Q: What is the starting design, and how does it sit on its target?

A: The target is a DUF3293 domain-containing protein from Gammaproteobacteria, possibly just one domain of it, and the binder is a helical minibinder of 93 residues.

Target sequence: MSPPPALALSGALLQAFLATRYTALTPFGPVEIRIGKRHPVLERELARCGHDRWVYIGACNPRAQLLDDAHNRRRHLHFGRLLARLGRPGWSGHGLPADAAWPPEPAWLVPGLDAALAHRLALRYGQLAYVCGGRETVAELRCSGLSSP

Starting binder: MKFKEALRDYIEDELGRKYPGLKKEFEKLLSLLEKLDNAKSDKDKAKYFKKVLKQLKKIIKKAGGKDREIIVLYSMIRTEYDLFLAKINNIDF

All structures and binding outcomes here are computed, not measured. The model cannot place the starting design on the target with any confidence.

Q: What does p.Glu80Tyr/p.Ala86Val do, in the binder's fourth helix?

A: It is predicted to boost binding greatly, and this variant becomes the best design so far. Tyr80 makes no consistent contact with the target, and Val86 only grazes the target's Arg81. The helix loses a charge and gains hydrophobic surface, but such sparse contacts don't explain the gain, and neither mutation can be credited alone.

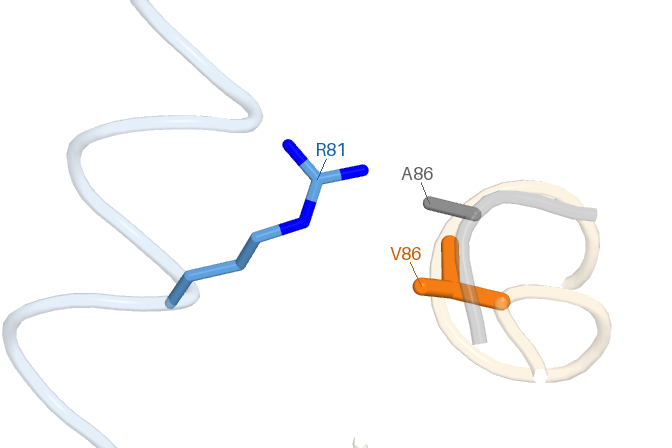
The binder's p.Ala86Val beside target Arg81, with the old side chain in gray, the new one in orange and the target in blue. Dashes in these pictures mark polar contacts in a single prediction; the discussion ignores those that don't recur across predictions.

Q: What about p.Arg68Trp/p.Met76Trp, in the same helix?

A: The pair is expected to hurt badly and is dropped. Beforehand, the binder's Arg68 lies against target Leu96 and Ala100 and hydrogen-bonds to the backbone of Pro97, while its Met76 rests on target Leu25. With the tryptophans, no reliable pose remains. Their rigid rings may not fit where flexible side chains do, though either could be responsible.

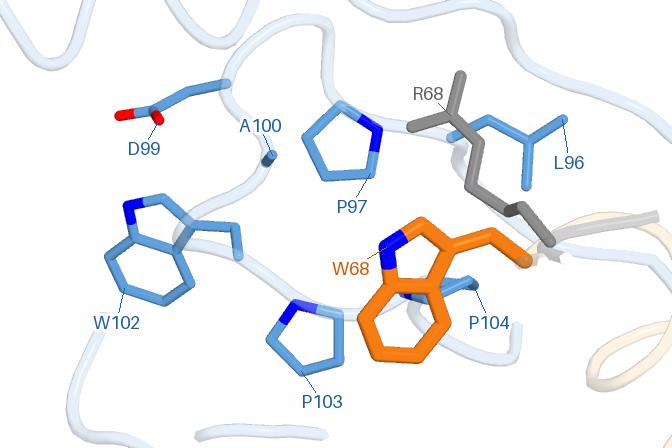
The p.Arg68Trp mutation with target Leu96, Pro97, Ala100 and nearby residues.

Q: How does p.Met76Ser/p.Thr79Gly fare?

A: This variant is far more likely to bind, by the model, and both mutations are carried forward. Ser76 still meets target Leu25, as the methionine does. Thr79 nestles against target His76, Leu77 and Trp108, whereas Gly79 only brushes Leu77.

The interface also shifts elsewhere. The binder's Met1 gains target Leu25 and Thr26, and its Leu7 gains Pro30. Meanwhile its Tyr10 leaves Leu25, its Arg78 leaves Arg73, and its Ser75 loses a hydrogen bond to His94. Smaller side chains may let the fourth helix settle differently, but the two mutations' shares are unknown.

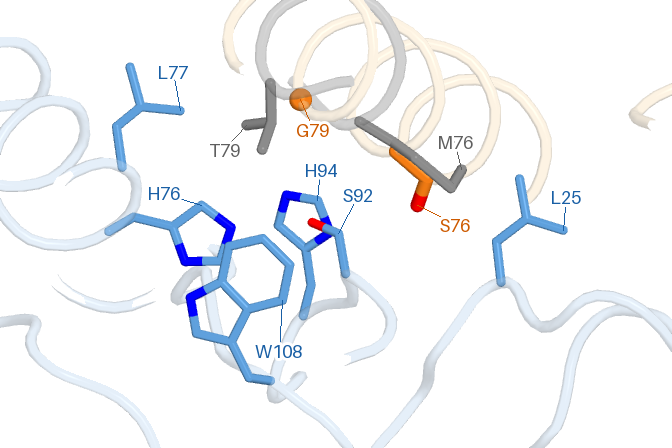
The p.Met76Ser/p.Thr79Gly pair among target Leu25, His76, Leu77, Ser92, His94 and Trp108.

Q: What happens with p.Tyr80Leu?

A: The result is a large predicted loss, so the tyrosine stays. In the best design so far, Tyr80 now presses against target Leu25 and Ser92 and hydrogen-bonds to their backbones. With leucine, the model no longer settles on a pose. Leucine is hydrophobic too, but it is shorter and has neither ring nor hydroxyl, which suggests that greasiness alone is not enough here.

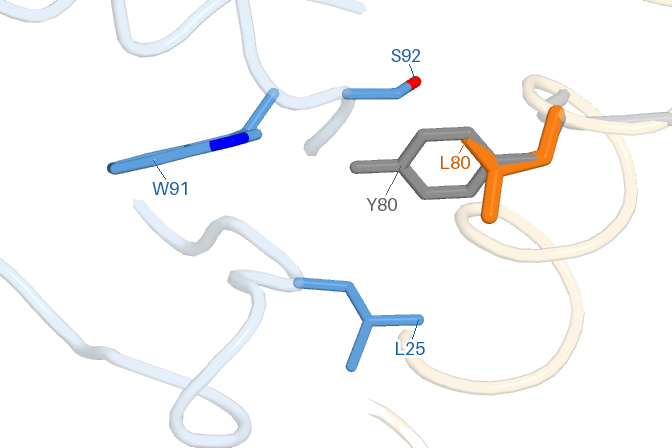
The p.Tyr80Leu mutation beside target Leu25, Trp91 and Ser92.

Q: And p.Ile91Gln, in the binder's tail?

A: Predicted binding is about the same, and the mutation is not kept. Both isoleucine and glutamine hydrogen-bond to target Arg81 through their own backbone. That probably explains why a hydrophobic side chain and a polar one serve equally well.

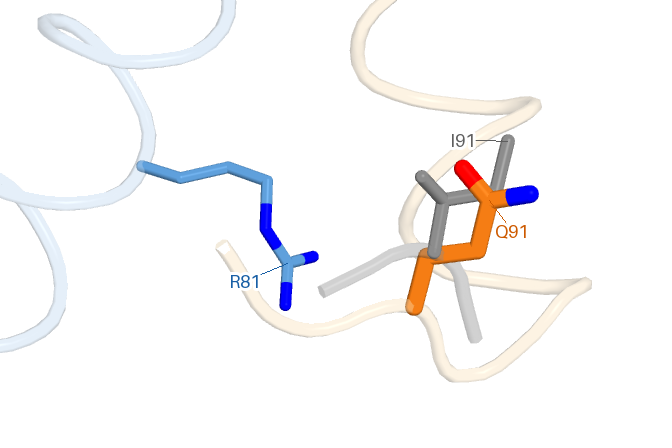
The p.Ile91Gln mutation next to target Arg81.

Q: What does the model make of p.Lys87Leu, toward the end of the fourth helix?

A: It is expected to help a great deal, and it joins the best design so far. Lys87 hardly reaches target Arg81, while Leu87 packs against it. The likely reason is that leucine removes a positive charge near the arginine and offers a nonpolar surface to its long side chain.

Elsewhere, the binder's Ser76 gains a backbone hydrogen bond to target Ser92, its Ile77 meets Leu25, and its Tyr80 meets Trp91, although its Leu83 loses contact with Leu77.

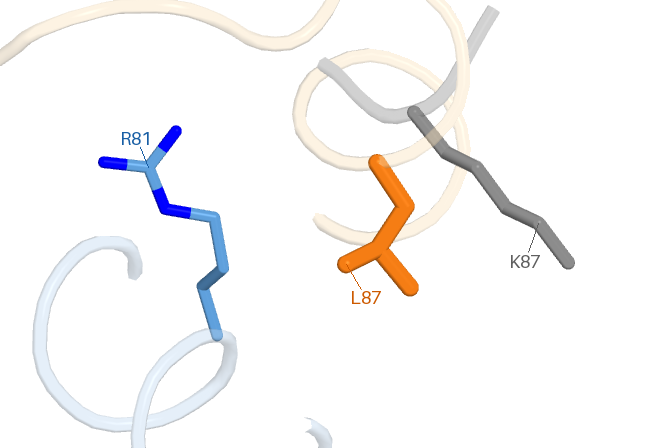
The p.Lys87Leu mutation beside target Arg81.

Q: How about p.Glu69Asp, earlier in that helix?

A: The model sees no real change, and Glu69 stays. The glutamate forms a salt bridge with target Arg21, which the shorter aspartate scarcely reaches. Since losing the bridge has no evident cost, it seems to contribute little.

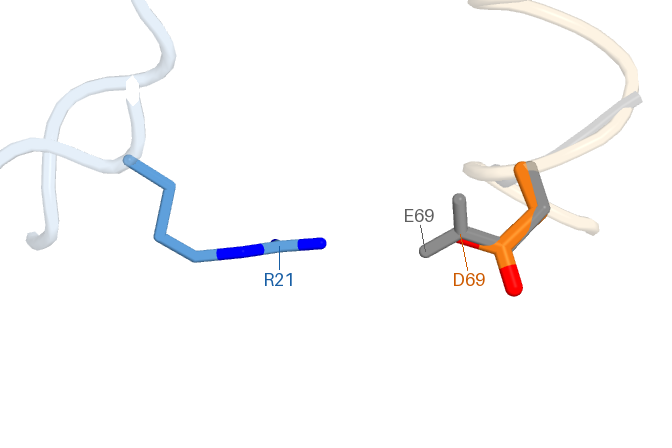
The p.Glu69Asp mutation near target Arg21.

Q: What comes of p.Glu5Tyr/p.Asp82Glu?

A: The pair is predicted to be neutral and is set aside. In the binder's first helix, Glu5 has no lasting target contact, and Tyr5 just skims target Pro27. Glu82 keeps the aspartate's salt bridge to target Arg73 and its packing on Leu77, and also leans on Arg73 itself. This site apparently accepts an acid of either length.

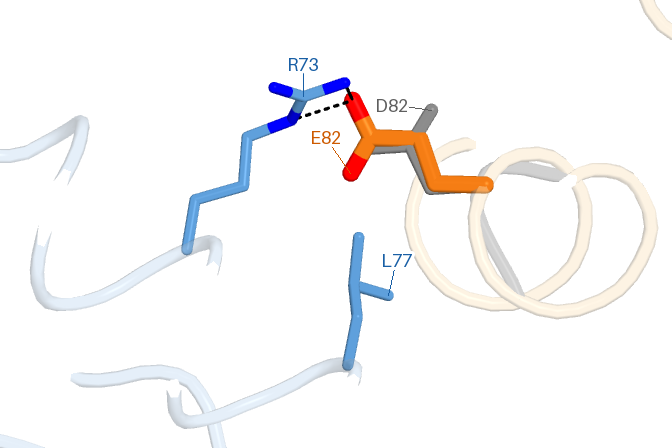
The p.Asp82Glu mutation with target Arg73 and Leu77.

Q: What about p.Lys2Asn/p.Glu69Asp?

A: It is about as likely to bind, by the model, so neither mutation is adopted. Position 2, at the binder's N-terminus, makes no regular target contact with either side chain. Asp69 again gives up the salt bridge to target Arg21. The binder's Phe93 picks up a backbone hydrogen bond to target Arg74, with no net benefit.

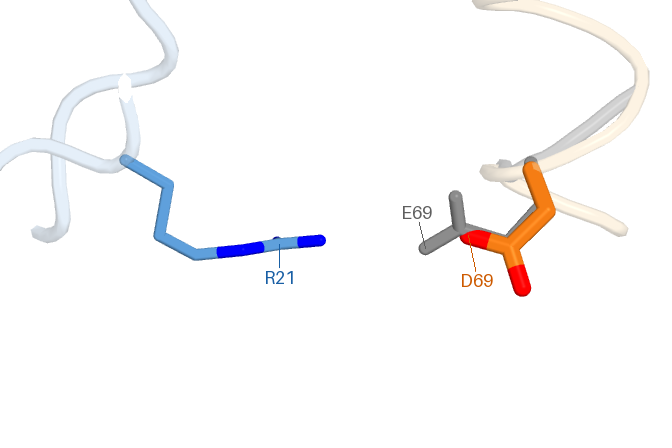
The p.Glu69Asp mutation of this pair, beside target Arg21.

Q: And p.Lys2Asn by itself?

A: Expected binding holds level, and Lys2 remains. Neither lysine nor asparagine engages the target consistently, so the charge at this position seems unimportant to the interface.

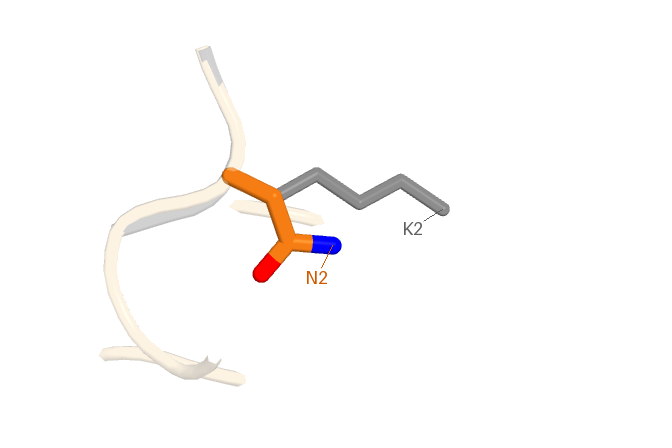
The p.Lys2Asn mutation, with no target residue close enough to draw.

Q: How does p.Lys4Tyr/p.Ser75Gly turn out?

A: There is no predicted gain or loss to speak of, and it is not retained. Position 4, in the first helix, forms no stable target contact either way. Ser75 rests on target His94, whereas Gly75 only grazes His94 and Ser92. The binder's Ser76 gains a hydrogen bond to the backbone of target Ser92, and its Arg78 comes near the similarly charged target Arg73. These changes may be minor or may offset each other.

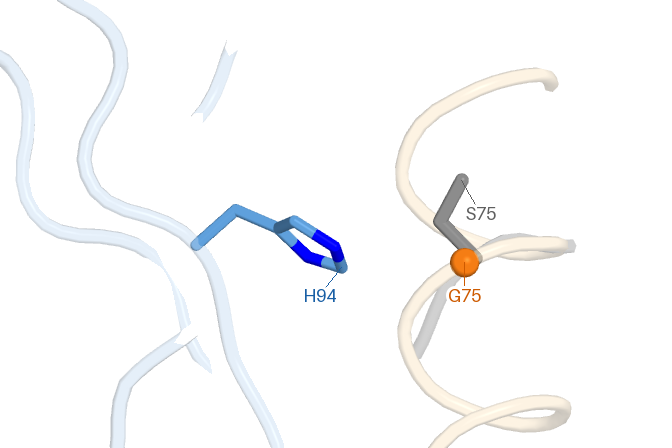
The p.Ser75Gly mutation of this pair, next to target His94.

Q: What does p.Ser75Gly do alone?

A: It leaves predicted binding essentially unchanged, and the serine stays. Contact with target His94 again fades, and the binder's Arg78 again approaches target Arg73. The serine's packing therefore looks dispensable.

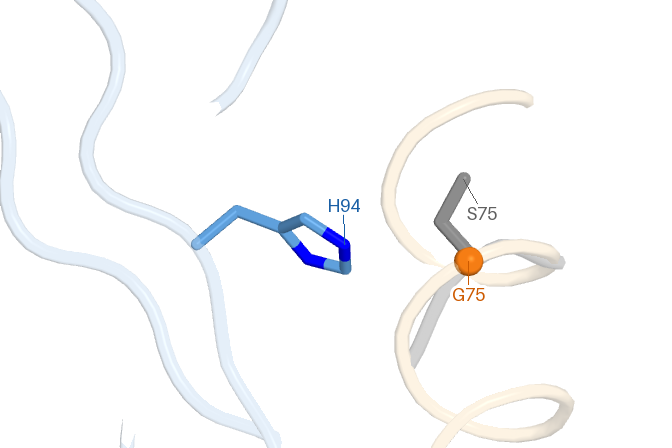
The single mutation p.Ser75Gly beside target His94.

Q: What is the effect of p.Glu27Asp/p.Asp82Glu?

A: It is expected neither to help nor to hurt, and it is not carried forward. Position 27, in the binder's second helix, has no persistent target contact before or after. Glu82 once more holds the salt bridge to target Arg73 and packs against both Arg73 and Leu77. The binder's Ser76 loses its contact with target Leu25 at no apparent cost.

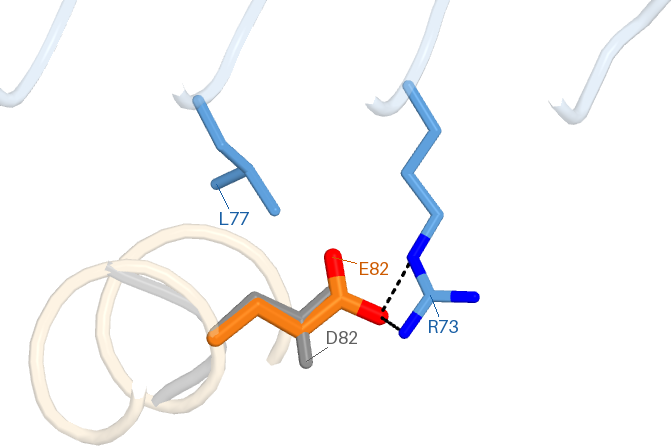
The p.Asp82Glu mutation of this variant, with target Arg73 and Leu77.

Q: What about p.Met1Val/p.Asp82Met?

A: This is predicted to diminish binding sharply, and it is discarded. In the best design so far, Met1 lies across target Leu25, Thr26 and Pro27, and Asp82 pairs with target Arg73 while touching Leu77. The variant has no dependable pose. Valine may be too short to span that patch, and methionine cannot form a salt bridge. A need for negative charge at 82 would fit the tolerance of glutamate, but the two mutations are not separated.

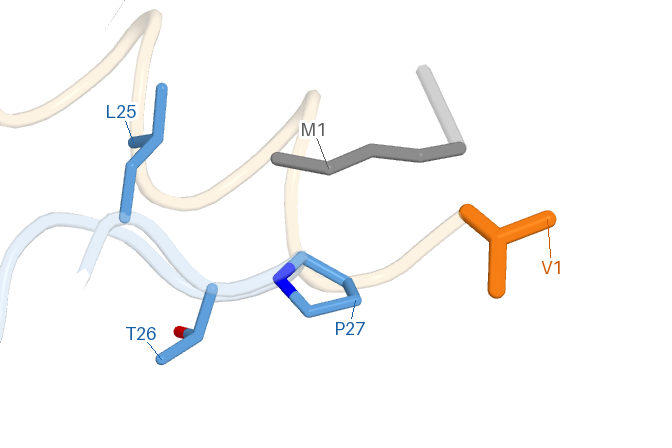
The p.Met1Val mutation, laid onto the earlier design's pose, with target Leu25, Thr26 and Pro27.

Q: How does p.Arg8Lys/p.Lys43Glu compare?

A: The binding prediction stays about where it is, so neither mutation is kept. These positions, in the binder's first and third helices, lack steady target contacts before and after, which may be why even a charge reversal is tolerated. The binder's Arg78 moves near target Arg73, again with no evident penalty.

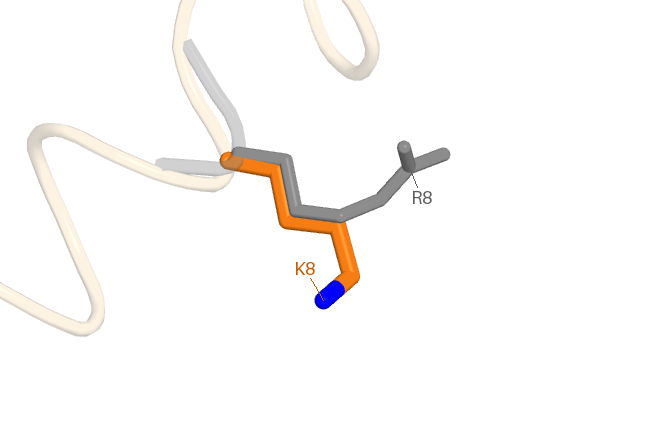
The p.Arg8Lys mutation, with no target residue near enough to show.

Q: What happens with p.Phe3Tyr/p.Leu7Met, in the first helix?

A: The variant is less likely to bind, by the model, and is left behind. Phe3 packs against target Leu25, but Tyr3 merely brushes Pro27. Leu7 touches target Leu25 and Pro30, while Met7 keeps Leu25 and trades Pro30 for Gly29.

The binder's Ala6 shifts from target Pro27 to Phe28 and loses its backbone-to-backbone hydrogen bond with Gly29. The binder's Leu73 gains target Leu25, and its Glu69 loses the bridge to Arg21. That bridge seems dispensable in other variants, so a poorer fit of the first helix is the likelier cause, whichever mutation brings it about.

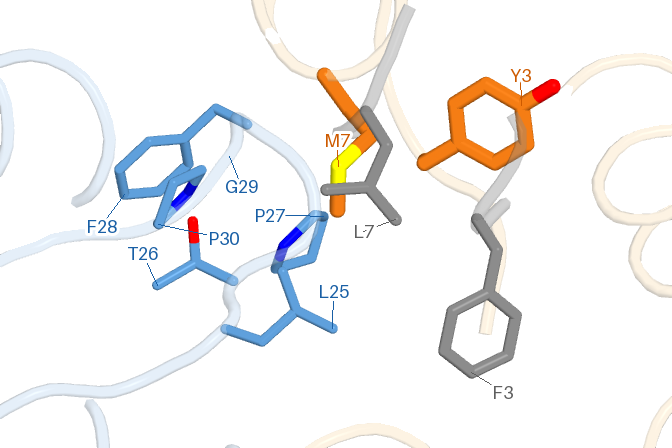
The p.Phe3Tyr/p.Leu7Met pair along target Leu25 through Pro30.

Q: What does p.Met1Trp/p.Ala6Leu do?

A: It brings a steep predicted loss and is not kept. Before the mutations, Met1 covers target Leu25, Thr26 and Pro27, and Ala6 sits against Pro27 with its backbone hydrogen-bonded to that of Gly29. Afterward, the model cannot place the binder confidently. A backbone bond needs a close approach, which leucine may obstruct, and tryptophan may fit poorly where methionine can bend. Either could account for the result.

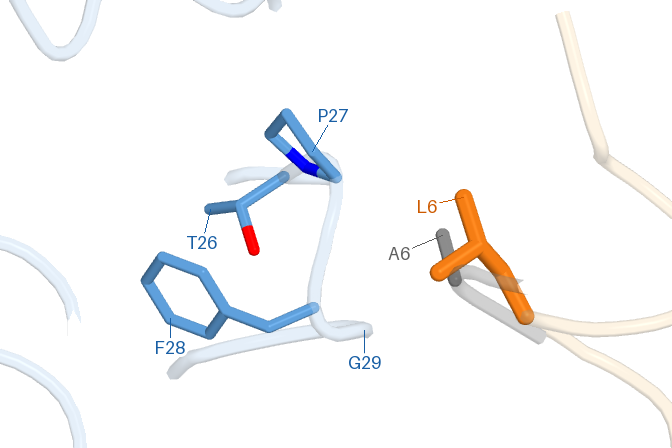
The p.Ala6Leu mutation beside target Thr26, Pro27, Phe28 and Gly29.

Q: Which design is best overall?

A: It is the one carrying p.Met76Ser/p.Thr79Gly/p.Glu80Tyr/p.Ala86Val/p.Lys87Leu, all in the fourth helix. By the model, it is far more likely to bind than the start, and its interface is placed with confidence.

Final binder: MKFKEALRDYIEDELGRKYPGLKKEFEKLLSLLEKLDNAKSDKDKAKYFKKVLKQLKKIIKKAGGKDREIIVLYSSIRGYYDLFLVLINNIDF

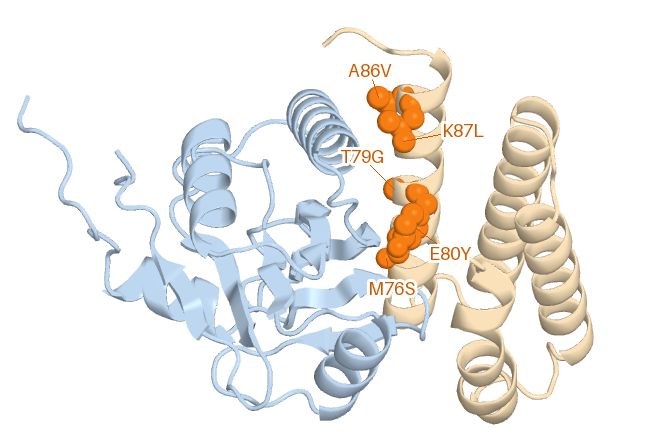
The whole final complex, with the target in pale blue, the binder in pale orange and the side chains that differ from the start as orange spheres.

Q: What does this target want from a binder?

A: The predictions favor a helix laid across the target's strands at Leu25 and Trp91 to Leu96, and along its helix from Arg73 to Arg85. The clearest preferences, each isolated by a single mutation, are at binder positions 80 and 87. Position 80 favors tyrosine over leucine, with ring packing and hydrogen bonds to the target's backbone. Position 87 favors leucine over lysine beside target Arg81, which the binder's Leu83, Val86 and Phe93 also contact. Small residues at binder positions 76 and 79 are favored as a pair, and either acid at 82 suits target Arg73.

The binder's N-terminal end covers the target from Leu25 to Pro30, where the predictions favor keeping Met1, Phe3, a small Ala6 and Leu7. Binder positions 2, 4, 5, 8, 27, 43, 69, 75 and 91 tolerate the substitutions tried.

The predictions argue against losing the tyrosine at 80 or placing lysine at 87. Less certainly, since these mutations come in pairs, they argue against tryptophans at 68 and 76, removing the acid at 82, and reshaping the side chains that meet the target's Thr26 to Gly29 loop and the residues flanking it.